Mutating a 70-residue minibinder against Lipoprotein

The target is Lipoprotein.

Target sequence: MARRSLPTAAAFAVGAALLLTACGGGGDDGSKDKTEGAGGGSDKPSASASADPAGPDVSVPKDLNLVFDFSAPSDPKQAGAVDNAANYIRALKHGIVRQDANDPGYRYYSGAQAARYAKTQINAWIDGGWVPTGTDRYFKSDATELSEGKAVLVTFCRNQAKSFSKDIKGGKVHTGKESLDSYQKFSVLMSPPKGGDKIWKAQKIEVQGRVKECRG

Starting binder: KLKGYIMSPEEEKVFDELQKEFDEFVGKGNKDDAAFVKFMNDFQDRHGLDQDFFINLFIHFSAAFREYKQ

This is the structural model for those sequences.
Amino acid sequence: MARRSLPTAAAFAVGAALLLTACGGGGDDGSKDKTEGAGGGSDKPSASASADPAGPDVSVPKDLNLVFDFSAPSDPKQAGAVDNAANYIRALKHGIVRQDANDPGYRYYSGAQAARYAKTQINAWIDGGWVPTGTDRYFKSDATELSEGKAVLVTFCRNQAKSFSKDIKGGKVHTGKESLDSYQKFSVLMSPPKGGDKIWKAQKIEVQGRVKECRG
Amino acid sequence: KLKGYIMSPEEEKVFDELQKEFDEFVGKGNKDDAAFVKFMNDFQDRHGLDQDFFINLFIHFSAAFREYKQ
């Protein structure tokens, strides 16, 4: 008679979708109204329209400034793949901030090796007792259709010179020195929406450090 | 081997240096997880390693440390 009471449906949340829609509905919750011209045209940076409204929350604290300086390809499919590659990175960071290796964010935006990569990364941050802080900038995005459109390879650069790990206990920030080590190239293989999937998902990720063409 | 991370030749030299220090750390009979994390933090702080490279080193040497403790 071991009856397990299940009062908890830990309601996982498509609620993140509503929050993102509210935040993204005016573009940005803090969008005051001083937009004219100063925005260099009405196109918001693609980073501000970032998370899928139907997906989990992937927000991060204010002391972690994630910058995605990506240009949208003119092809809508490639643009979707690029946006969702950025969302995979956001989701990975969110999982680290949550200290939860089973965070629904990265699981929504990835599968296969990319999901295992994210889980392994998050577990390492948990085991070290760290969270990320500072500024982490991703830029120079590119999209290449593969296999007759059955995949899109998204590549981009990262500047991590001001991205640091912080001890959860005590708050010590472990700083590094800016050098060629700061510049990485990411390659993320994106699979298209299929079946019940509504977004492009990361399936494979590879990171190469010390990439000279990624300086900036 | 760092899964999902391609090391440059310069990074491979850092990896080899850390491997050497790790062998000494375990060779002294250290089995304490807090001591291992401190060892890794001290290495990172001495070398000023970039966040992502250091995290990938930590993944590798954490697995090696778990295997050693068995």
């Amino acid at each position: 008679m071991a009856r397990r009471s299940l009062p908890t449906a830990a309601a996982f949340a498509v609620g993140a979708a509503l929050l993102l829609t509210a935040c993204g509905g005016g573009g940005d919750d803090g969008s005051k109204d001083k937009t004219e011209g100063a925005g260099g045209g009405s196109d918001k940076p693609s980073a501000s329209a970032s998370a899928d409204p139907a997906g989990p929350d992937v927000s991060v604290p204010k002391d972690l400034n994630l910058v995605f300086d990506f240009s949208a390809p003119s092809d809508p499919k490639q643009a979707g793949a690029v946006d969702n590659a950025a969302n995979y990175i956001r989701a990975l960071k969110h999982g680290i901030v949550r200290q939860d290796a089973n965070d629904p964010g990265y699981r929504y935006y990835s599968g296969a090796q990319a999901a295992r990569y994210a889980k392994t990364q998050i577990n390492a941050w948990i085991d070290g007792g760290w969270v990320p802080t500072g500024t982490d900038r991703y830029f120079k995005s590119d999209a290449t259709e593969l296999s007759e459109g059955k995949a899109v390879l998204v590549t981009f650069c990262r500047n991590q010179a001001k991205s640091f790990s912080k001890d959860i206990k005590g708050g010590k920030v472990h700083t590094g020195k800016e050098s060629l080590d700061s510049y990485q190239k990411f390659s993320v293989l994106m699979s298209p929406p299929k079946g019940g999937d509504k977004i492009w998902k990361a399936q494979k990720i590879e990171v190469q450090g010390r990439v000279k063409e990624c300086r900036g | 081997k760092l899964k999902g991370y391609i090391m440059s030749p310069e990074e491979e030299k850092v990896f080899d240096e850390l491997q050497k220090e790790f062998d000494e750390f375990v060779g002294k009979g250290n089995k304490d997880d807090a001591a291992f994390v401190k060892f890794m933090n001290d290495f990172q702080d001495r070398h000023g390693l970039d966040q992502d490279f250091f995290i990938n080193l930590f993944i590798h040497f954490s697995a090696a440390f778990r295997e050693y403790k068995q």

All structures and binding outcomes here are computed, and none is measured.

The first variant changes I to L at position 59, in the binder's third helix. Our model estimates that this greatly diminishes binding. I59 rests against target T120, Q121 and A124, while leucine keeps T120 and A124 but loses Q121. The two side chains are the same size, so the placement of the branch probably matters to the fit. The starting design remains the running best.

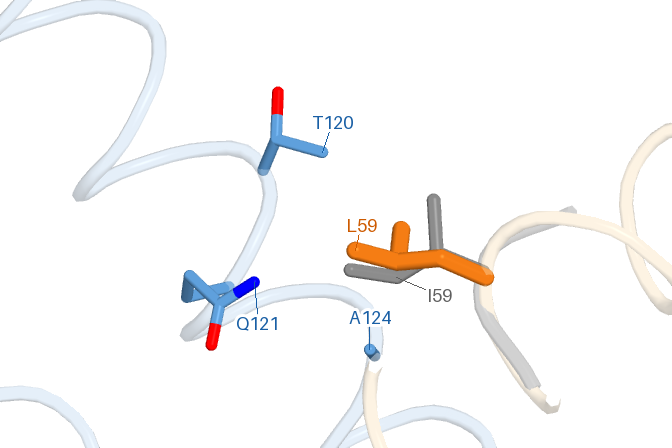
I to L at position 59, with the old side chain in gray, the new one in orange, and target T120, Q121 and A124 in blue. The close-ups each come from a single predicted structure, whose polar contacts are dashed; only those that persist from model to model count as bonds in the text.

Taken on its own, Q to E at position 51, in helix 3, appears to strongly disfavor predicted binding. Q51 lies against target W125 and S163, and hydrogen bonds to R158, S163 and the backbone of F164. The variant cannot be placed reliably on the target. Glutamate has nearly the same shape, but adds a charge and cannot donate a side-chain hydrogen bond, which suggests that the site needs the neutral amide.

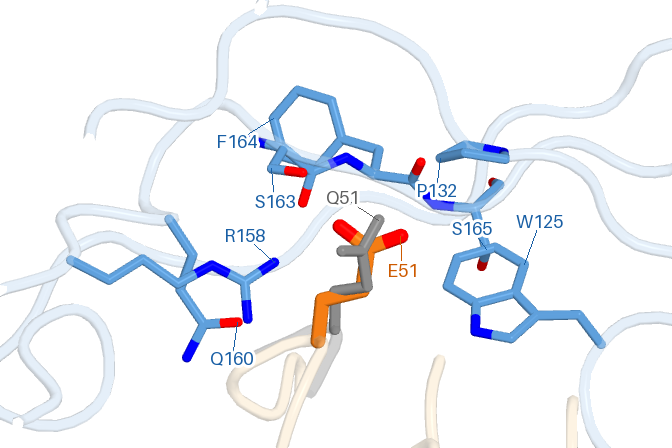
Q to E at position 51, laid onto the earlier pose, with target W125, R158, S163 and F164.

Changing I to H at position 59 probably leaves the binder holding the target much less tightly, by prediction. Histidine retains target T120 but gives up Q121 and A124. A flat, polar ring seems a poor substitute for isoleucine against this target helix, and as with leucine, the loss of Q121 may contribute.

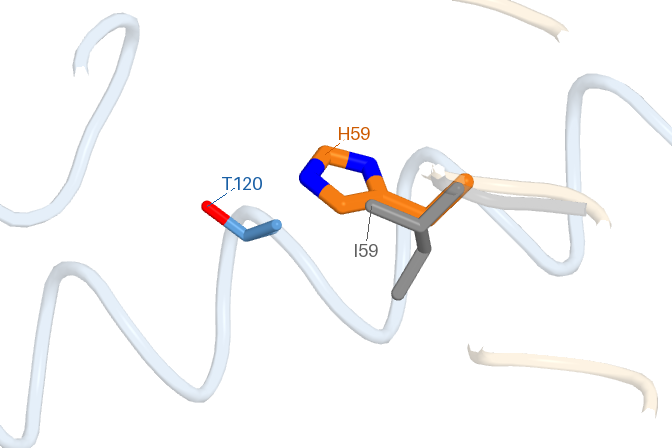
I to H at position 59, with the old binder laid onto the new pose beside target T120.

For F to L at position 36, in helix 2, the computed binding outlook is positive. Neither residue makes steady contact with the target, although binder Q51 now settles against target F164. The smaller side chain may adjust how the binder's helices sit together, but contacts at position 36 do not explain the gain. This variant becomes the running best.

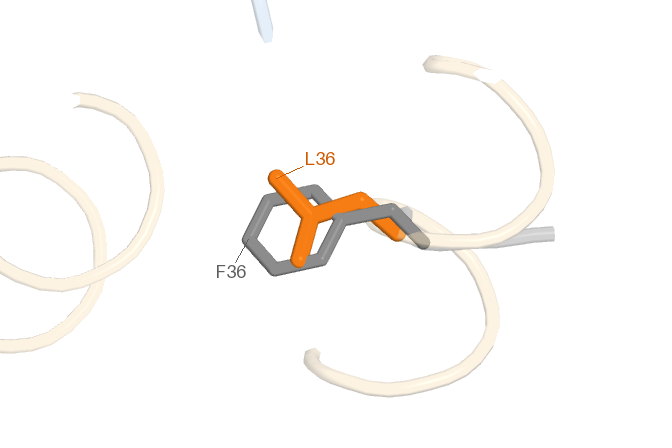
F to L at position 36, with no target residue close enough to draw.

The variant with D to Y at position 45, in helix 2, gives a large loss in predicted affinity. D45 forms a salt bridge with target K172 and a hydrogen bond to H174, whereas tyrosine finds no lasting partner. The pose shifts, and binder Q51 loses its packing against target F164. Removing the negative charge opposite K172 is a plausible cause.

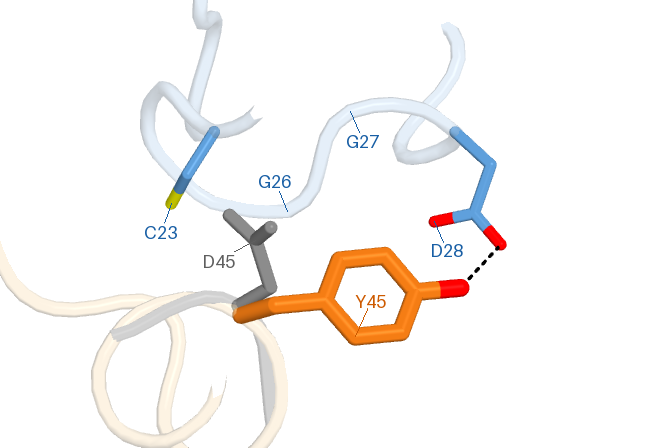
D to Y at position 45, with the old binder laid onto the new pose and target C23, G26, G27 and D28.

Our model estimates that D to T at position 45 sharply weakens binding. Threonine is small and polar, yet it also holds neither K172 nor H174 of the target. The pose moves, and the backbone of binder Q51 loses a hydrogen bond to target Q160. Since a bulky and a compact replacement fare alike, the missing carboxylate is a likelier explanation than size.

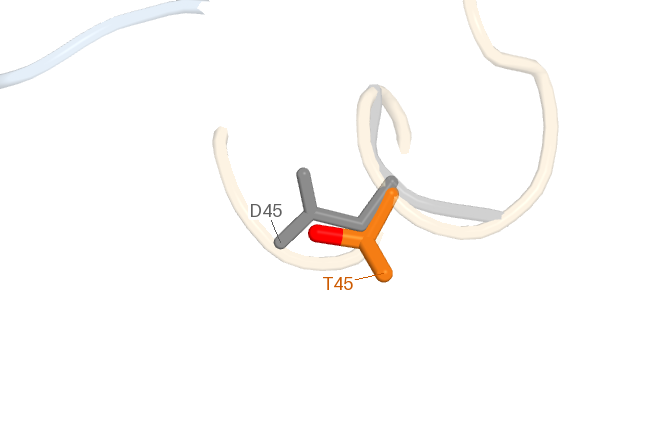
D to T at position 45, with the old binder laid onto the new pose and no target residue near enough to draw.

By itself, F to L at position 54, in helix 3, appears to heavily disfavor modelled binding. F54 sits against target W130, while leucine loses that contact and only grazes S165. The hydrogen bond from the binder's Q51 backbone to target Q160 also goes. Hydrophobic character alone seems insufficient, and meeting the tryptophan may take the reach and broad face of a ring.

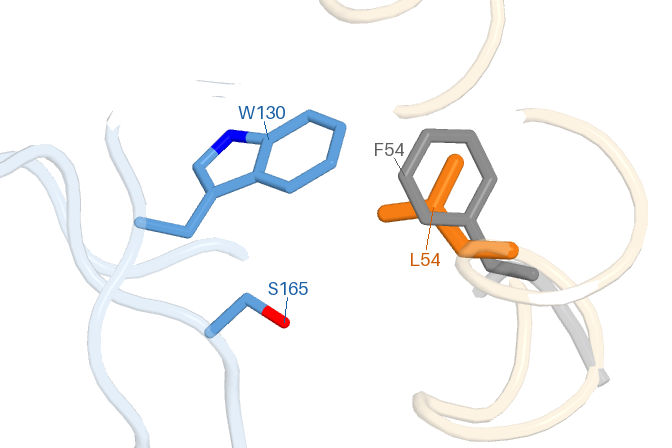
F to L at position 54, with target W130 and S165.

Changing F to V at position 53, in helix 3, is expected to leave the binder far more loosely bound. Neither side chain has a stable target contact. Even so, the pose shifts, and binder Q51 loses its hydrogen bonds to target R158 and Q160 along with its packing against F164. F53 may support the binder's own fold in a way that valine, smaller and less suited to a helix, cannot.

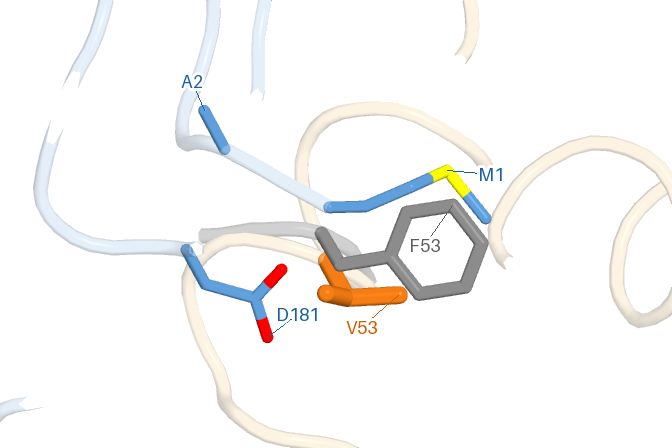
F to V at position 53, with the old binder laid onto the new pose and target M1, A2 and D181.

For Q to L at position 51, the predicted binding outlook is strongly negative. In the running best, Q51 fits against target W125, S163 and F164 while making a network of hydrogen bonds. With leucine, no dependable pose emerges. Its side chain offers bulk but no polar group, so it presumably leaves target R158, S163 and the F164 backbone without their partner.

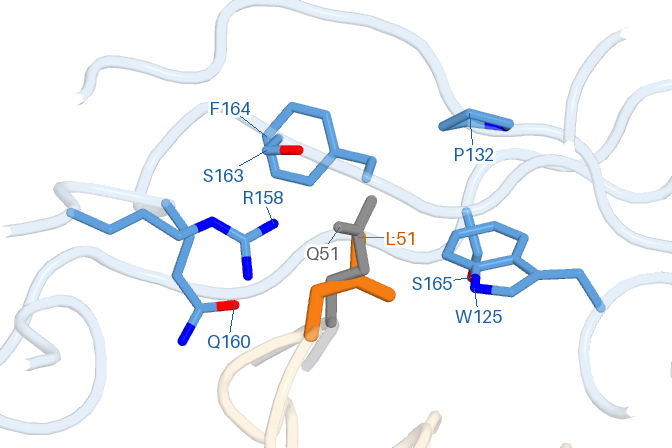
Q to L at position 51, laid onto the earlier pose, with target W125, R158, S163 and F164.

The variant with I to M at position 55, in helix 3, shows a steep drop in predicted affinity. Methionine keeps isoleucine's contacts with target W125 and W130 and adds A124. Elsewhere, binder G4 loses its backbone hydrogen bond with target V207, binder Y5 leaves V207, and binder I6 leaves target E206. The longer, more flexible side chain may subtly change how the binder sits, gaining a local contact at the expense of the N-terminal loop.

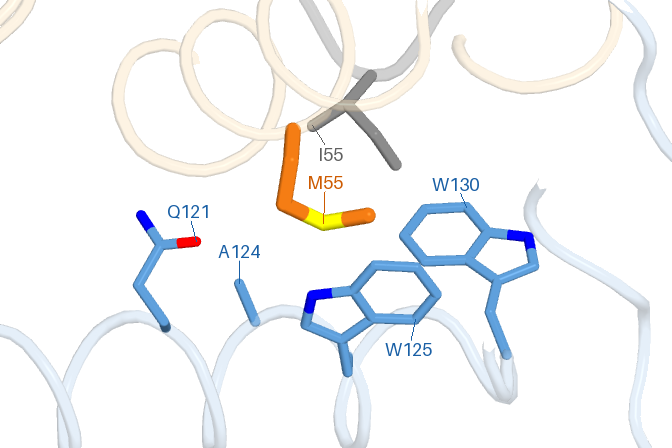
I to M at position 55, with target Q121, A124, W125 and W130.

Our model estimates that K to E at position 3, in the N-terminal loop, leaves binding about the same. Lysine only brushes target Y117, and glutamate makes equally faint contact with Q113, R116 and Y117. The position seems too loosely engaged for a charge reversal to matter. The mutation is not carried forward.

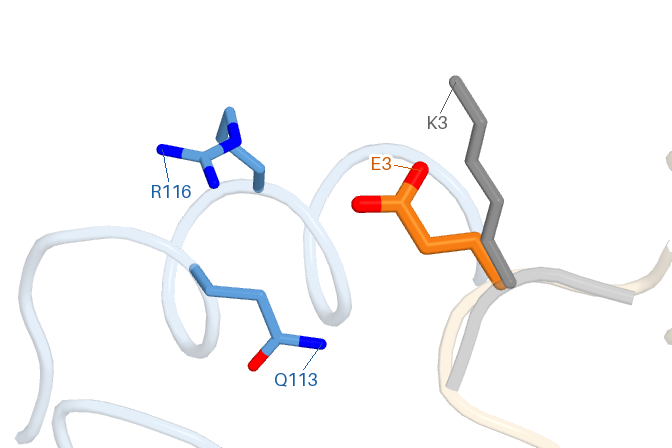
K to E at position 3, with target Q113 and R116.

Taken alone, Q to A at position 51 appears to be very unfavorable for computed binding. Alanine removes both the amide that hydrogen bonds to the target and most of the side chain that lies against target W125, and the binder's placement becomes uncertain. Glutamate, leucine and alanine all give this result, which points to a need for glutamine's combination of reach and hydrogen bonding.

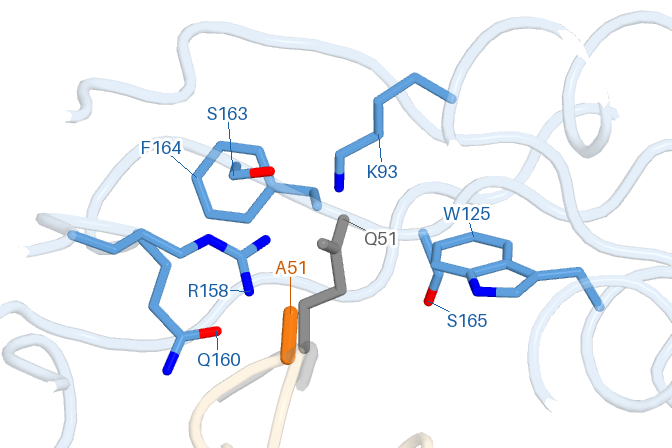
Q to A at position 51, laid onto the earlier pose, with target W125, R158, S163 and F164.

By prediction, Q to R at position 44, in helix 2, probably leaves the binder holding the target more tightly. Q44 only skims target S165 and H174. Arginine hydrogen bonds to S165 and lies against H174, likely because it reaches farther. This seems to outweigh the loss of binder Q51's backbone hydrogen bond to target Q160 and its packing against F164. The running best now carries both L36 and R44.

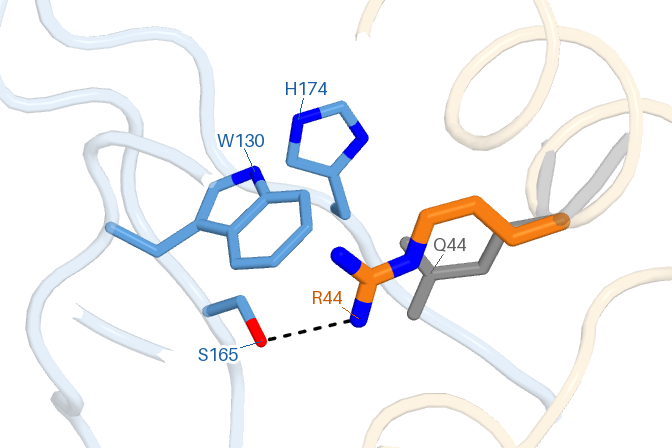
Q to R at position 44, with target W130, S165 and H174.

For G to F at position 4, in the N-terminal loop, the modelled binding outlook is negative. The backbone hydrogen bond with target V207 survives, and the ring adds contacts with Q113 and Y117. The pose shifts, bringing binder Q51 to target S165 and H174 and pressing binder D52 against target Q160. However, binder S8 and E10 lose their packing against target R210, and the E10 salt bridge breaks. Making room for the ring seems to cost more than it returns, so G4 stays.

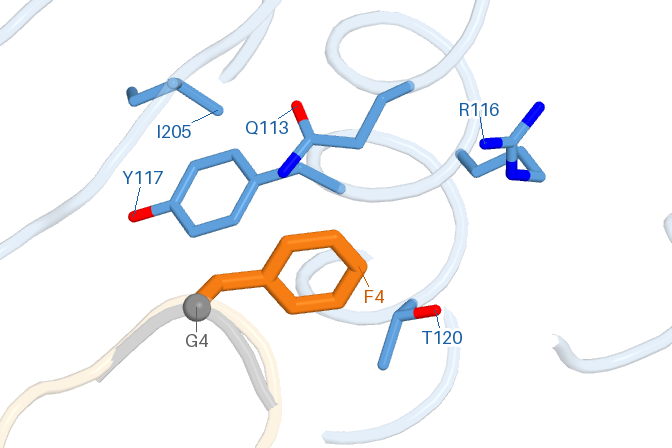
G to F at position 4, with target Q113, R116, Y117, T120 and I205.

The variant with E to K at position 10, in helix 1, comes out roughly level in predicted affinity. E10 forms a salt bridge with target R210. Lysine still lies against R210, now with like charges close together, but forms a salt bridge with target D181 instead. The new pairing may offset the loss of the old one. The running best keeps E10.

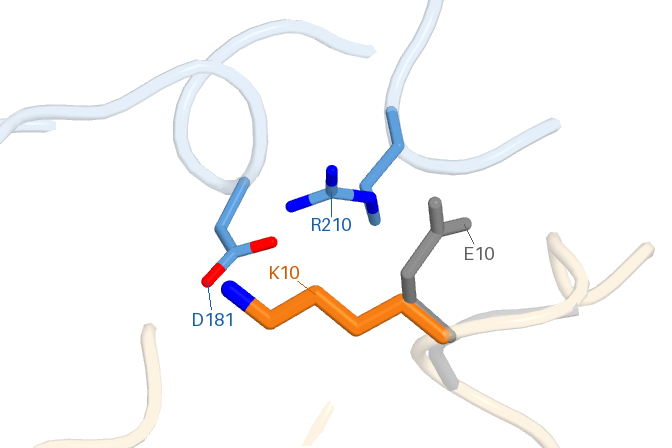
E to K at position 10, with target D181 and R210.

The best design overall carries F to L at position 36 and Q to R at position 44. It is predicted to bind far better than the start, and its interface is modelled with confidence.

Final binder: KLKGYIMSPEEEKVFDELQKEFDEFVGKGNKDDAALVKFMNDFRDRHGLDQDFFINLFIHFSAAFREYKQ

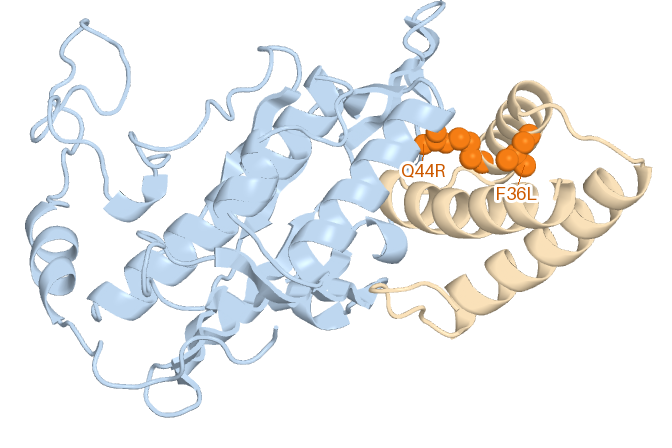
The whole final complex, with the target in pale blue, the binder in pale orange, and the changed side chains L36 and R44 as orange spheres.

The predictions favor an interface centered on binder helix 3. Position 51 calls for glutamine, which hydrogen bonds to target R158, S163 and the F164 backbone. The neighboring hydrophobic surface favors particular shapes: phenylalanine at 54 against target W130, isoleucine at 55 against W125 and W130, and isoleucine at 59 against T120, Q121 and A124. Binder D52, paired with target R158, and binder F58, against target W130, also belong to this face, though neither is varied here.

On helix 2, the predictions favor aspartate at 45 opposite target K172 and H174, and arginine at 44 to reach S165 and H174. In the N-terminal loop, which pairs with the backbone of target V207, glycine at 4 is preferred to phenylalanine. Positions 3 and 10 tolerate charge reversal. Away from direct contact, leucine at 36 and phenylalanine at 53 are favored. The changes to avoid are removing the amide at 51 or the charge at 45, treating the hydrophobic residues of helix 3 as interchangeable, and adding local contacts that loosen the binder's hold on the target stretch from E206 to R210.